Mutating a helical minibinder against ribosomal protein bL9

The starting design was a 65-residue minibinder, two helices joined by a short loop, that lay against a long helix and the neighbouring loops of its target, large ribosomal subunit protein bL9 from Bacteroidota. All structures and outcomes described here were computed, and none was measured in an experiment.

Target sequence: MEIILIQDVDNLGGANEVVKVRNGYARNFLIPQKFAVEASPSNLKQLEERRKQIEKKEKKMLSAINEVIAKLKEGALKIGAKSGTSGKIFGSVTSLQLARAIREQKGYEIDRKKITLPEEVKELGAYKATIDFGNGHSTELEFEVVAE

Starting binder sequence: MRSEEERRERRRRIRRLARRYKREFDLYYNIYKIFKGNDPERAAIIEELLEDVVEEFFEELKRIV

The predicted pose of the binder on its target:
């Protein structure tokens, strides 16, 4: 019989997935234990409405994330640092400084804990950082450390 | 009366549900904070999504408990 999973079930499928199983497995285990419901016409209609709402919500969030990414990548992000004649800077560029630069130059408040630098930044030059928005969404952001 | 196995399974279901909705809530909240100070229209849209996440969590929780 066909059933709709209402939670993830190992080796069977994910929540909101329609799967075909043996009748006894559905009626004696999955449905009574509230892992699934029967794929009736009414339940399938409700599932389709839920899928549409999920898709609509995901599109709104993706649009917002993509707009943030596009604005972050507009223009050059520059961080001033005091340097010696060798191009080495006093101290290093931190995620806190990067967060402040993003706020000042782009107008976005991004938590420094969501910013990852690949290595210690101790010299003038071009670098990449990773910004983690959560739930599998991230981007790389280029920045340049320049002499003050 | 629920068995010990049923109580452990219910606790696992609640934990999975909470982790899923926390990840989604944290994403929406991070984006909301980004827009709050400079794009109030976009922030309002994200706030609506935050409200939906909370409502959905409690509806799903009611199905377990």
């Amino acid at each position: 019989m066909e059933i709709i999973l209402i939670q993830d079930v190992d080796n069977l499928g994910g929540a909101n997935e329609v799967v075909k199983v043996r009748n006894g497995y559905a009626r004696n285990f999955l449905i009574p234990q509230k892992f699934a419901v029967e794929a009736s016409p009414s339940n399938l209609k409700q599932l389709e409405e839920r899928r549409k709402q999920i898709e609509k919500k995901e599109k709104k969030m993706l649009s917002a994330i993509n707009e943030v990414i596009a604005k972050l990548k507009e223009g050059a992000l520059k961080i001033g640092a005091k340097s010696g004649t060798s191009g080495k800077i006093f101290g290093s560029v931190t995620s806190l400084q990067l967060a402040r630069a993003i706020r000042e130059q782009k107008g976005y408040e991004i938590d420094r804990k969501k910013i990852t630098l690949p290595e210690e930044v101790k010299e003038l030059g071009a670098y990449k950082a990773t910004i983690d928005f959560g739930n599998g969404h991230s981007t790389e952001l280029e920045f340049e450390v320049v002499a003050e | 009366m629920r068995s010990e196995e049923e109580r452990r399974e219910r606790r696992r279901r609640i934990r999975r549900l909470a982790r899923r909705y926390k990840r989604e809530f944290d994403l929406y909240y991070n984006i909301y904070k980004i827009f709050k100070g400079n794009d109030p229209e976009r922030a309002a849209i994200i706030e609506e999504l935050l409200e939906d996440v909370v409502e959905e969590f409690f509806e799903e929780l009611k199905r377990i408990v």

The first binder helix pressed L27, Y28, I31, I34 and F35 onto a largely hydrophobic target surface that included M61, I65, V68, Y108 and F133. The second added I46 and L49, with salt bridges from binder R42 to target E67 and from binder E56 to target K57. Farther away, binder R13 reached target Q7, Q33 and K34. Each mutant was made from the running best, initially this design, and compared with it.

The mutation K33→T shortened a lysine on the first helix that only grazed target E109. It was predicted to be tolerated, and the running best stayed as it was. Threonine made the same glancing contact, which suggests that the long, charged side chain had contributed little.

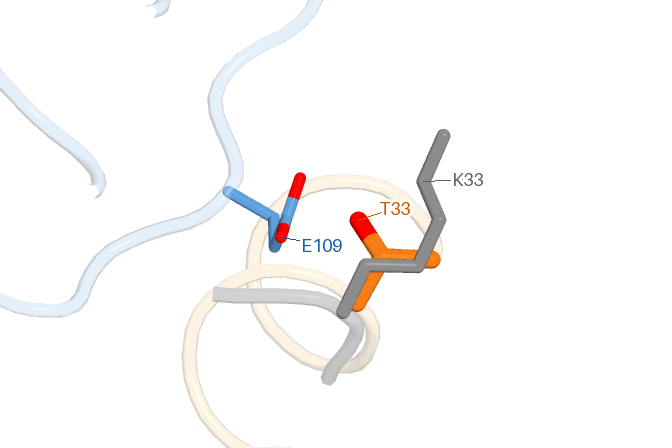
Binder K33→T beside target E109, with the old side chain in gray, the new one in orange and target residues in blue. Only one of the repeated predictions is pictured each time, with dashes for its possible hydrogen bonds; the text counts only contacts that most of the models share.

R10→K exchanged one positive residue for another at a first-helix position with no consistent target partner. Predicted binding was essentially unchanged, and arginine was retained. Lysine found no partner either. Elsewhere, target K57 lost its salt bridge with binder E24 and gained packing from binder D52, changes that may have offset each other.

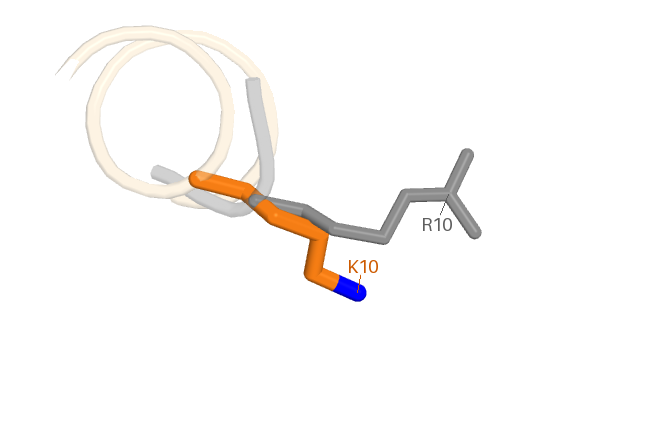
Binder R10→K, with no target residue near enough to be drawn.

L27→I altered a first-helix leucine nestled among target M61, F133, G134, N135 and H137. The mutant was predicted to bind more weakly and was discarded. It could not be placed reliably on the target, so no contacts explain the loss. Isoleucine is similarly hydrophobic but branches closer to the backbone, so the site may be sensitive to shape.

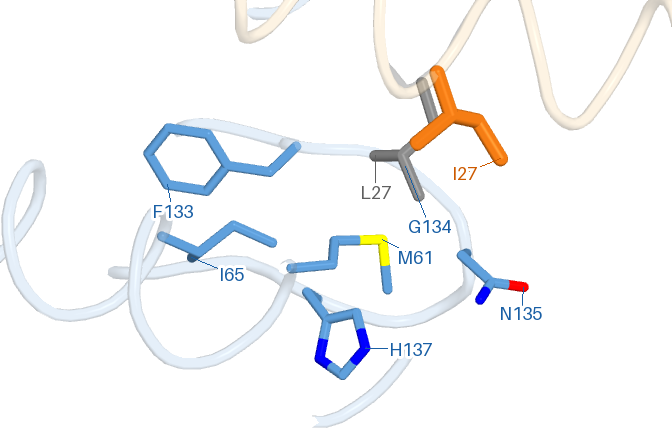
Binder L27→I among target M61, I65, F133, G134, N135 and H137.

Near the start of the first helix, E9→M replaced a glutamate that brushed target F35. The prediction showed little difference, and the mutation was not adopted. Methionine made no lasting contact, and binder R63 no longer lay close to target R50. In this arrangement, the new side chain apparently had nothing to settle against.

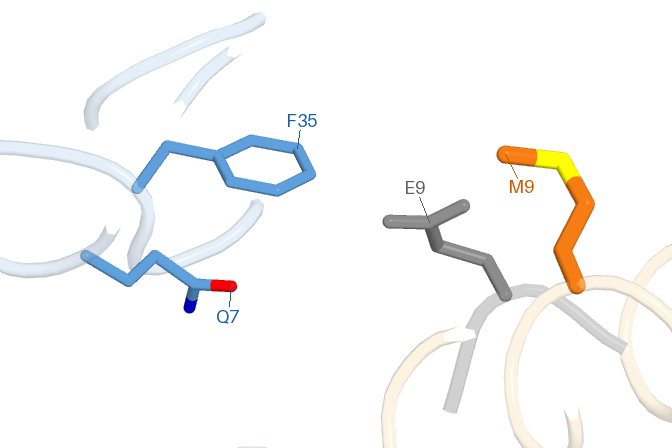
Binder E9→M with target Q7 and F35.

E9→Y put an aromatic ring in place of the same glutamate at the edge of target F35. This too was predicted to be tolerated, without displacing the running best. Tyrosine did pack against target F35, but that peripheral contact was seemingly not enough to matter.

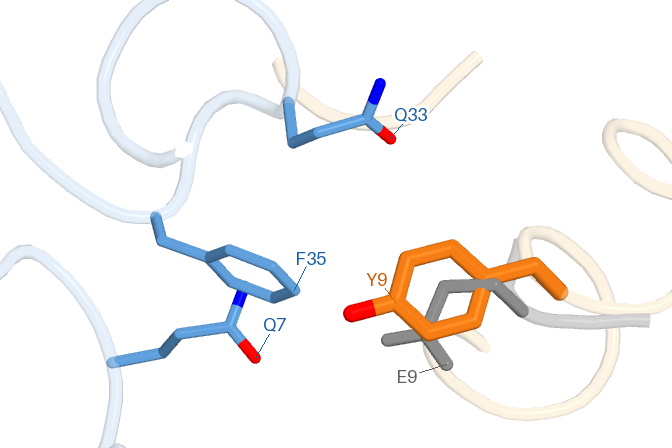
Binder E9→Y with target Q7, Q33 and F35.

N30→D changed a first-helix asparagine that hydrogen-bonded to the backbone of target F133. It was predicted to be damaging and was dropped. The modelled complex was too uncertain to interpret. One plausible cause is that aspartate, though similar in shape, lacks the amide group with which asparagine can donate a hydrogen bond to a backbone carbonyl.

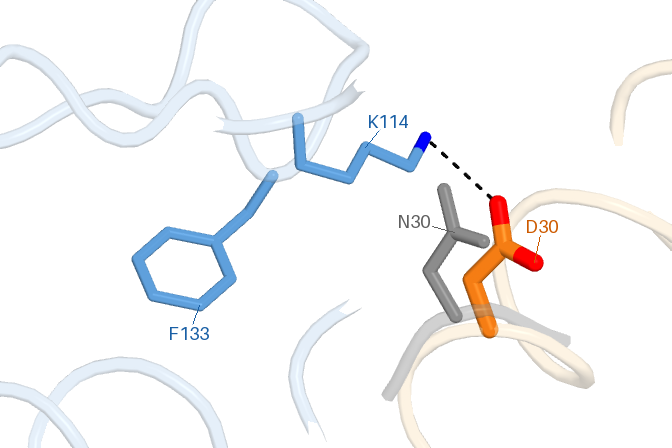
Binder N30→D beside target K114 and F133.

On the second helix, L49→I replaced a leucine resting against target K57 and K60. Weaker binding was predicted, so leucine stayed. No dependable binding geometry emerged. Isoleucine may have reached the hydrocarbon stems of those lysines less well, or suited the helix less well than leucine.

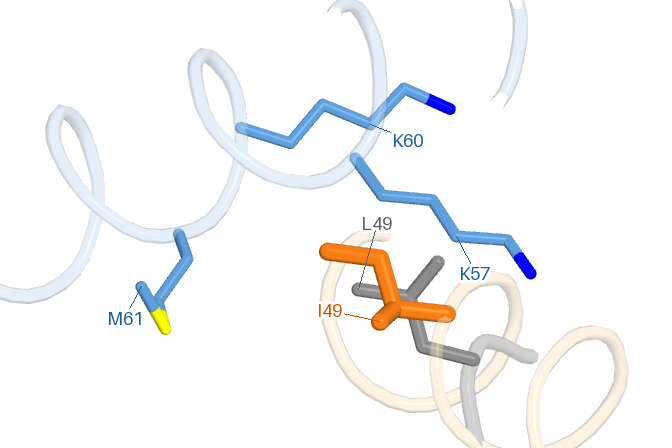
Binder L49→I with target K57, K60 and M61.

R63→V removed a positive charge near the end of the second helix, close to the likewise positive target R50. The mutation was predicted to be tolerated and was not carried forward. Valine had no regular target contact, and the salt bridge from binder E24 to target K57 disappeared. Any relief of repulsion was presumably small or cancelled out.

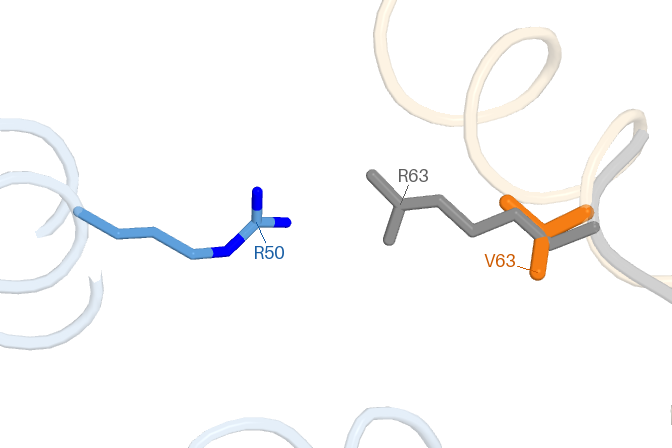
Binder R63→V near target R50.

R13→N shortened the first-helix arginine that lay against target Q7 and K34 and hydrogen-bonded to the backbone of Q33 and K34. This mutant was predicted to bind far more tightly and became the running best. Asparagine formed hydrogen bonds to target Q7 and the backbone of D8, and also packed against D8, while binder I64 came to rest on target Q7. The compact, neutral amide probably let this end of the binder seat more closely on that target loop.

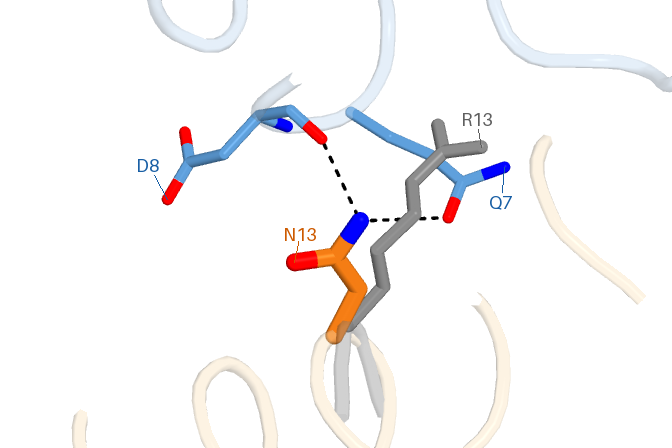
Binder R13→N with target Q7 and D8, the old binder superimposed on the new pose.

With N13 in place, L27→A trimmed the leucine that now touched target I65, F133, G134, N135 and H137. The change was predicted to be severely damaging and was rejected. The binder had no reliable placement, but a lone methyl group would be expected to leave much of the leucine's space unfilled.

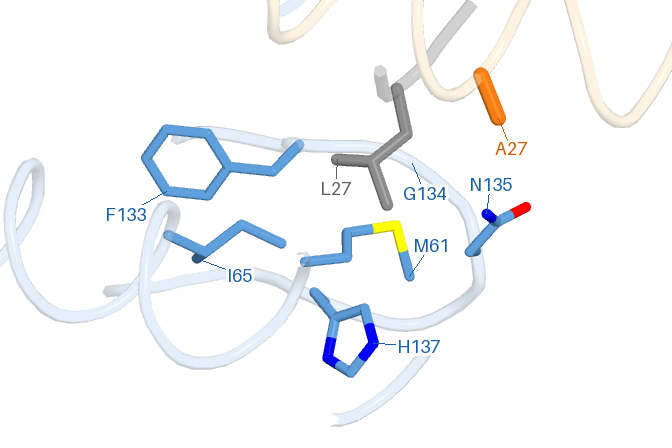
Binder L27→A among target M61, I65, F133, G134, N135 and H137.

E9→M was then made in the N13 background, where the glutamate packed against target F35 and sat near the negative charge of target D10. Here it was predicted to be advantageous, and it joined R13→N in the running best. Methionine lay against target D10 and F35, and new salt bridges linked binder R12 to target D10 and binder R16 to target D8. Removing a negative charge beside this acidic loop probably helped those pairs form. The same mutation had been neutral in the starting design, so its value depended on the residue at binder position 13.

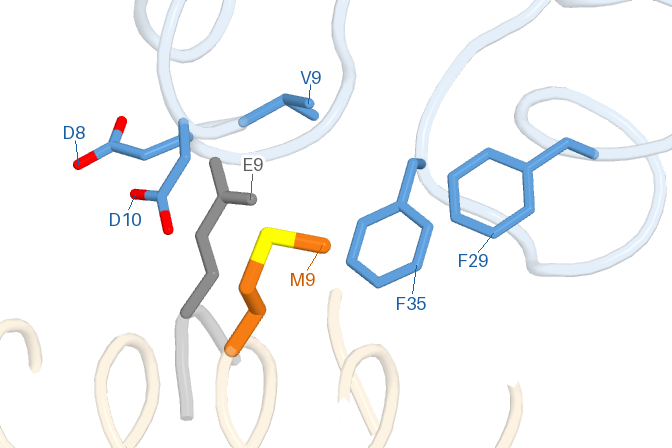
Binder E9→M with target D8, V9, D10, F29 and F35.

R63→K replaced an arginine that now packed against target I6 and R50, despite sharing the latter's charge. The mutant was predicted to bind more weakly and was set aside. Lysine still touched I6 and remained near the charge of R50, but no longer packed against it. New contacts from binder L49 to target K57 and binder E56 to target R50 did not compensate. The arginine, dispensable in the starting design, seems to have acquired a useful packing role.

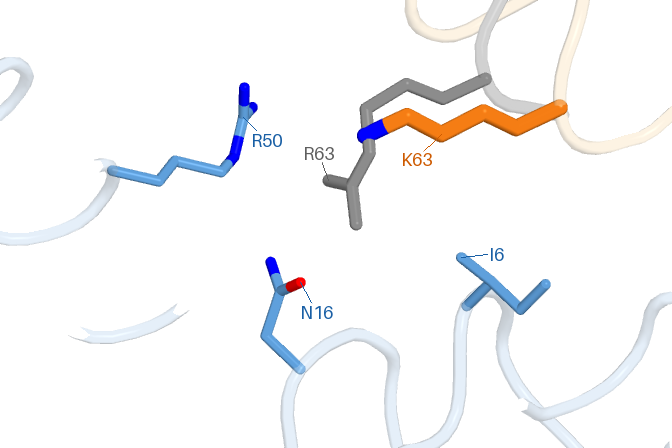
Binder R63→K with target I6, N16 and R50.

I34→E introduced a charge late in the first helix, where isoleucine fitted against target Y108, I110 and F133 and shared a backbone hydrogen bond with target E109. Much weaker binding was predicted, and the running best was unchanged. No trustworthy complex was obtained. The likely cost was that of taking a carboxylate out of water and setting it against nonpolar side chains.

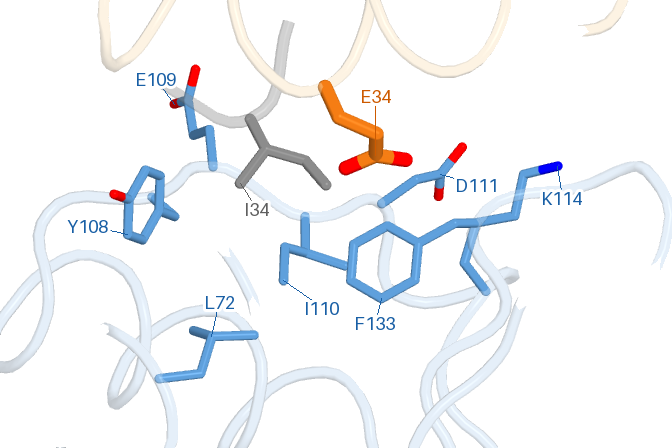
Binder I34→E with nearby target residues, including Y108, E109, I110 and F133.

L27→R put a long, positive side chain where leucine contacted target I65, F133, N135 and H137. It was predicted to be highly damaging and was not kept. The binder shifted, with arginine forming a salt bridge to target E58 and touching M61 and N135. Other contacts appeared, including a salt bridge from binder D39 to target K71, but binder E6 lost target Q33 and F35, and binder M9 lost target D10. Together with the isoleucine and alanine mutants, this suggests that the site favored leucine's combination of size, shape and hydrophobicity, for which new salt bridges were no substitute.

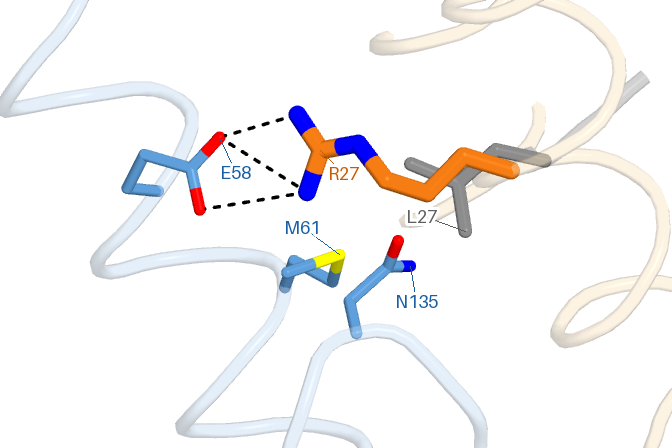
Binder L27→R with target E58, M61 and N135, the old binder superimposed on the new pose.

R12→Y replaced the first-helix arginine paired with target D10. Predicted binding weakened, so arginine remained. Tyrosine made no persistent contact, and its neighbours rearranged: binder M9 left target D10, and the hydrogen bond to the backbone of target D8 passed from binder N13 to R16. The lost salt bridge had probably helped hold the helix in register with the acidic loop.

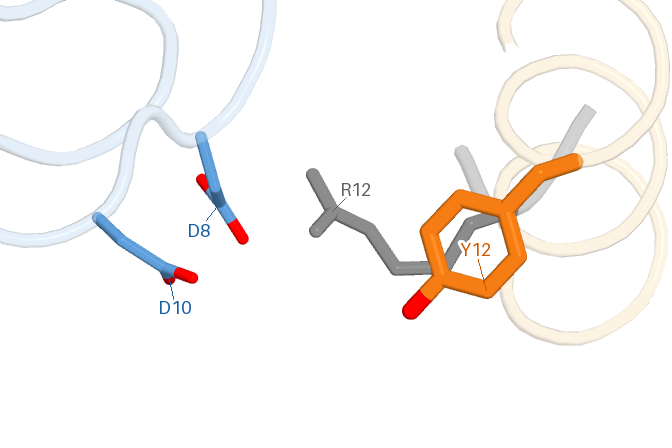
Binder R12→Y near target D8 and D10.

V65→M lengthened the binder's C-terminal residue, whose backbone hydrogen-bonded to target K34. The mutation was predicted to be tolerated, and valine was left in place. Methionine only skimmed K34, while binder L49 gained contact with target K57. An exposed chain end is often flexible, which may explain the indifference.

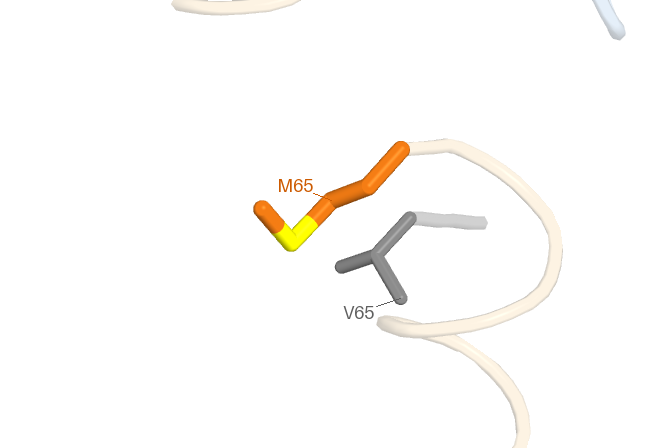
Binder V65→M, with no target residue near enough to be drawn.

E6→A cut back a glutamate early in the first helix that lay against target F29, Q33 and F35. Tighter binding was predicted, and the mutant became the running best. Alanine kept those contacts, and binder M9 additionally packed against target V9 and F29. A small nonpolar residue probably suited this aromatic patch better than a carboxylate and left room for the methionine to settle in.

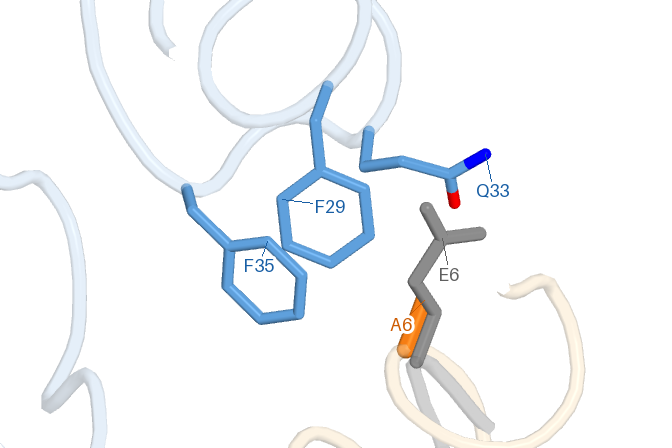
Binder E6→A with target F29, Q33 and F35.

I31→V removed one carbon from a first-helix isoleucine in contact with target I65 and F133. This was predicted to be damaging, and isoleucine was retained. Valine still reached F133 but not I65, and binder L27 also lost touch with I65. Binder L49 picked up that contact, apparently without making up for the looser packing along the first helix.

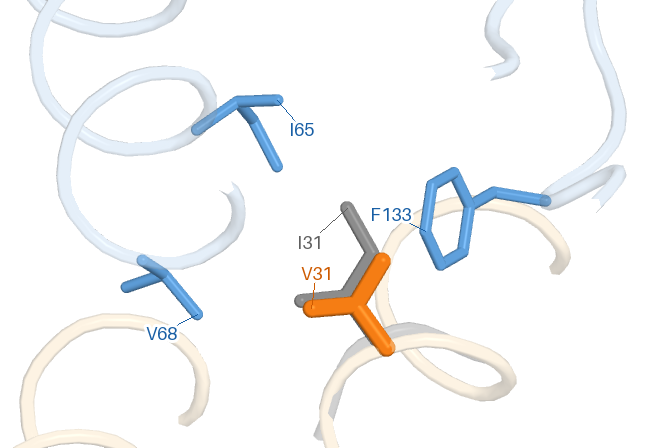
Binder I31→V with target I65, V68 and F133.

The best design overall was E6→A/E9→M/R13→N. It was predicted to bind far more tightly than the starting design, with a confidently modelled interface.

Final binder sequence: MRSEEARRMRRRNIRRLARRYKREFDLYYNIYKIFKGNDPERAAIIEELLEDVVEEFFEELKRIV

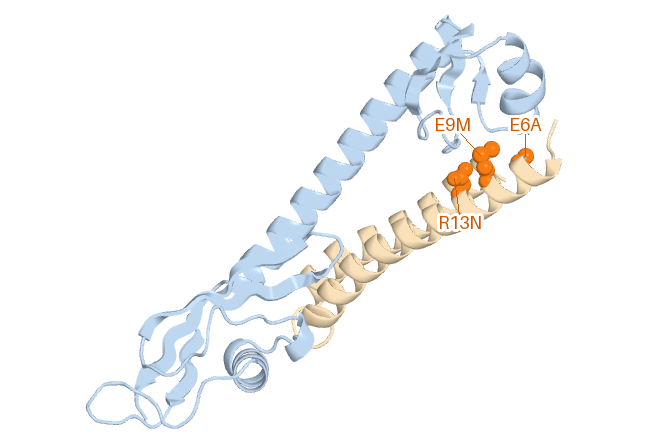
The final complex, with the target in pale blue, the binder in pale orange and the side chains that differ from the start as orange spheres.

For this target, the predictions favored a closely fitted hydrophobic core, with leucine at binder position 27 and isoleucines at 31 and 34 gathered around target F133 and extending to I65, Y108 and I110. They also favored asparagine over aspartate at 30, for a hydrogen bond to the target backbone, and leucine over isoleucine at 49. Shrinking, rebranching or charging these residues was predicted to be damaging wherever it was tried.

At the target's Q7 to D10 loop and the adjoining F29 and F35, the predictions favored a short amide at binder position 13, then methionine at 9 and alanine at 6. In that arrangement, arginine was preferred at 12, paired with target D10, and at 63, packed against target I6 and R50. Binder positions 10, 33 and 65 accepted the one substitution tried at each. The predictions argued against keeping glutamates beside this acidic and aromatic patch once the binder was seated there, and most strongly against leaving a gap or placing a charge in the hydrophobic core.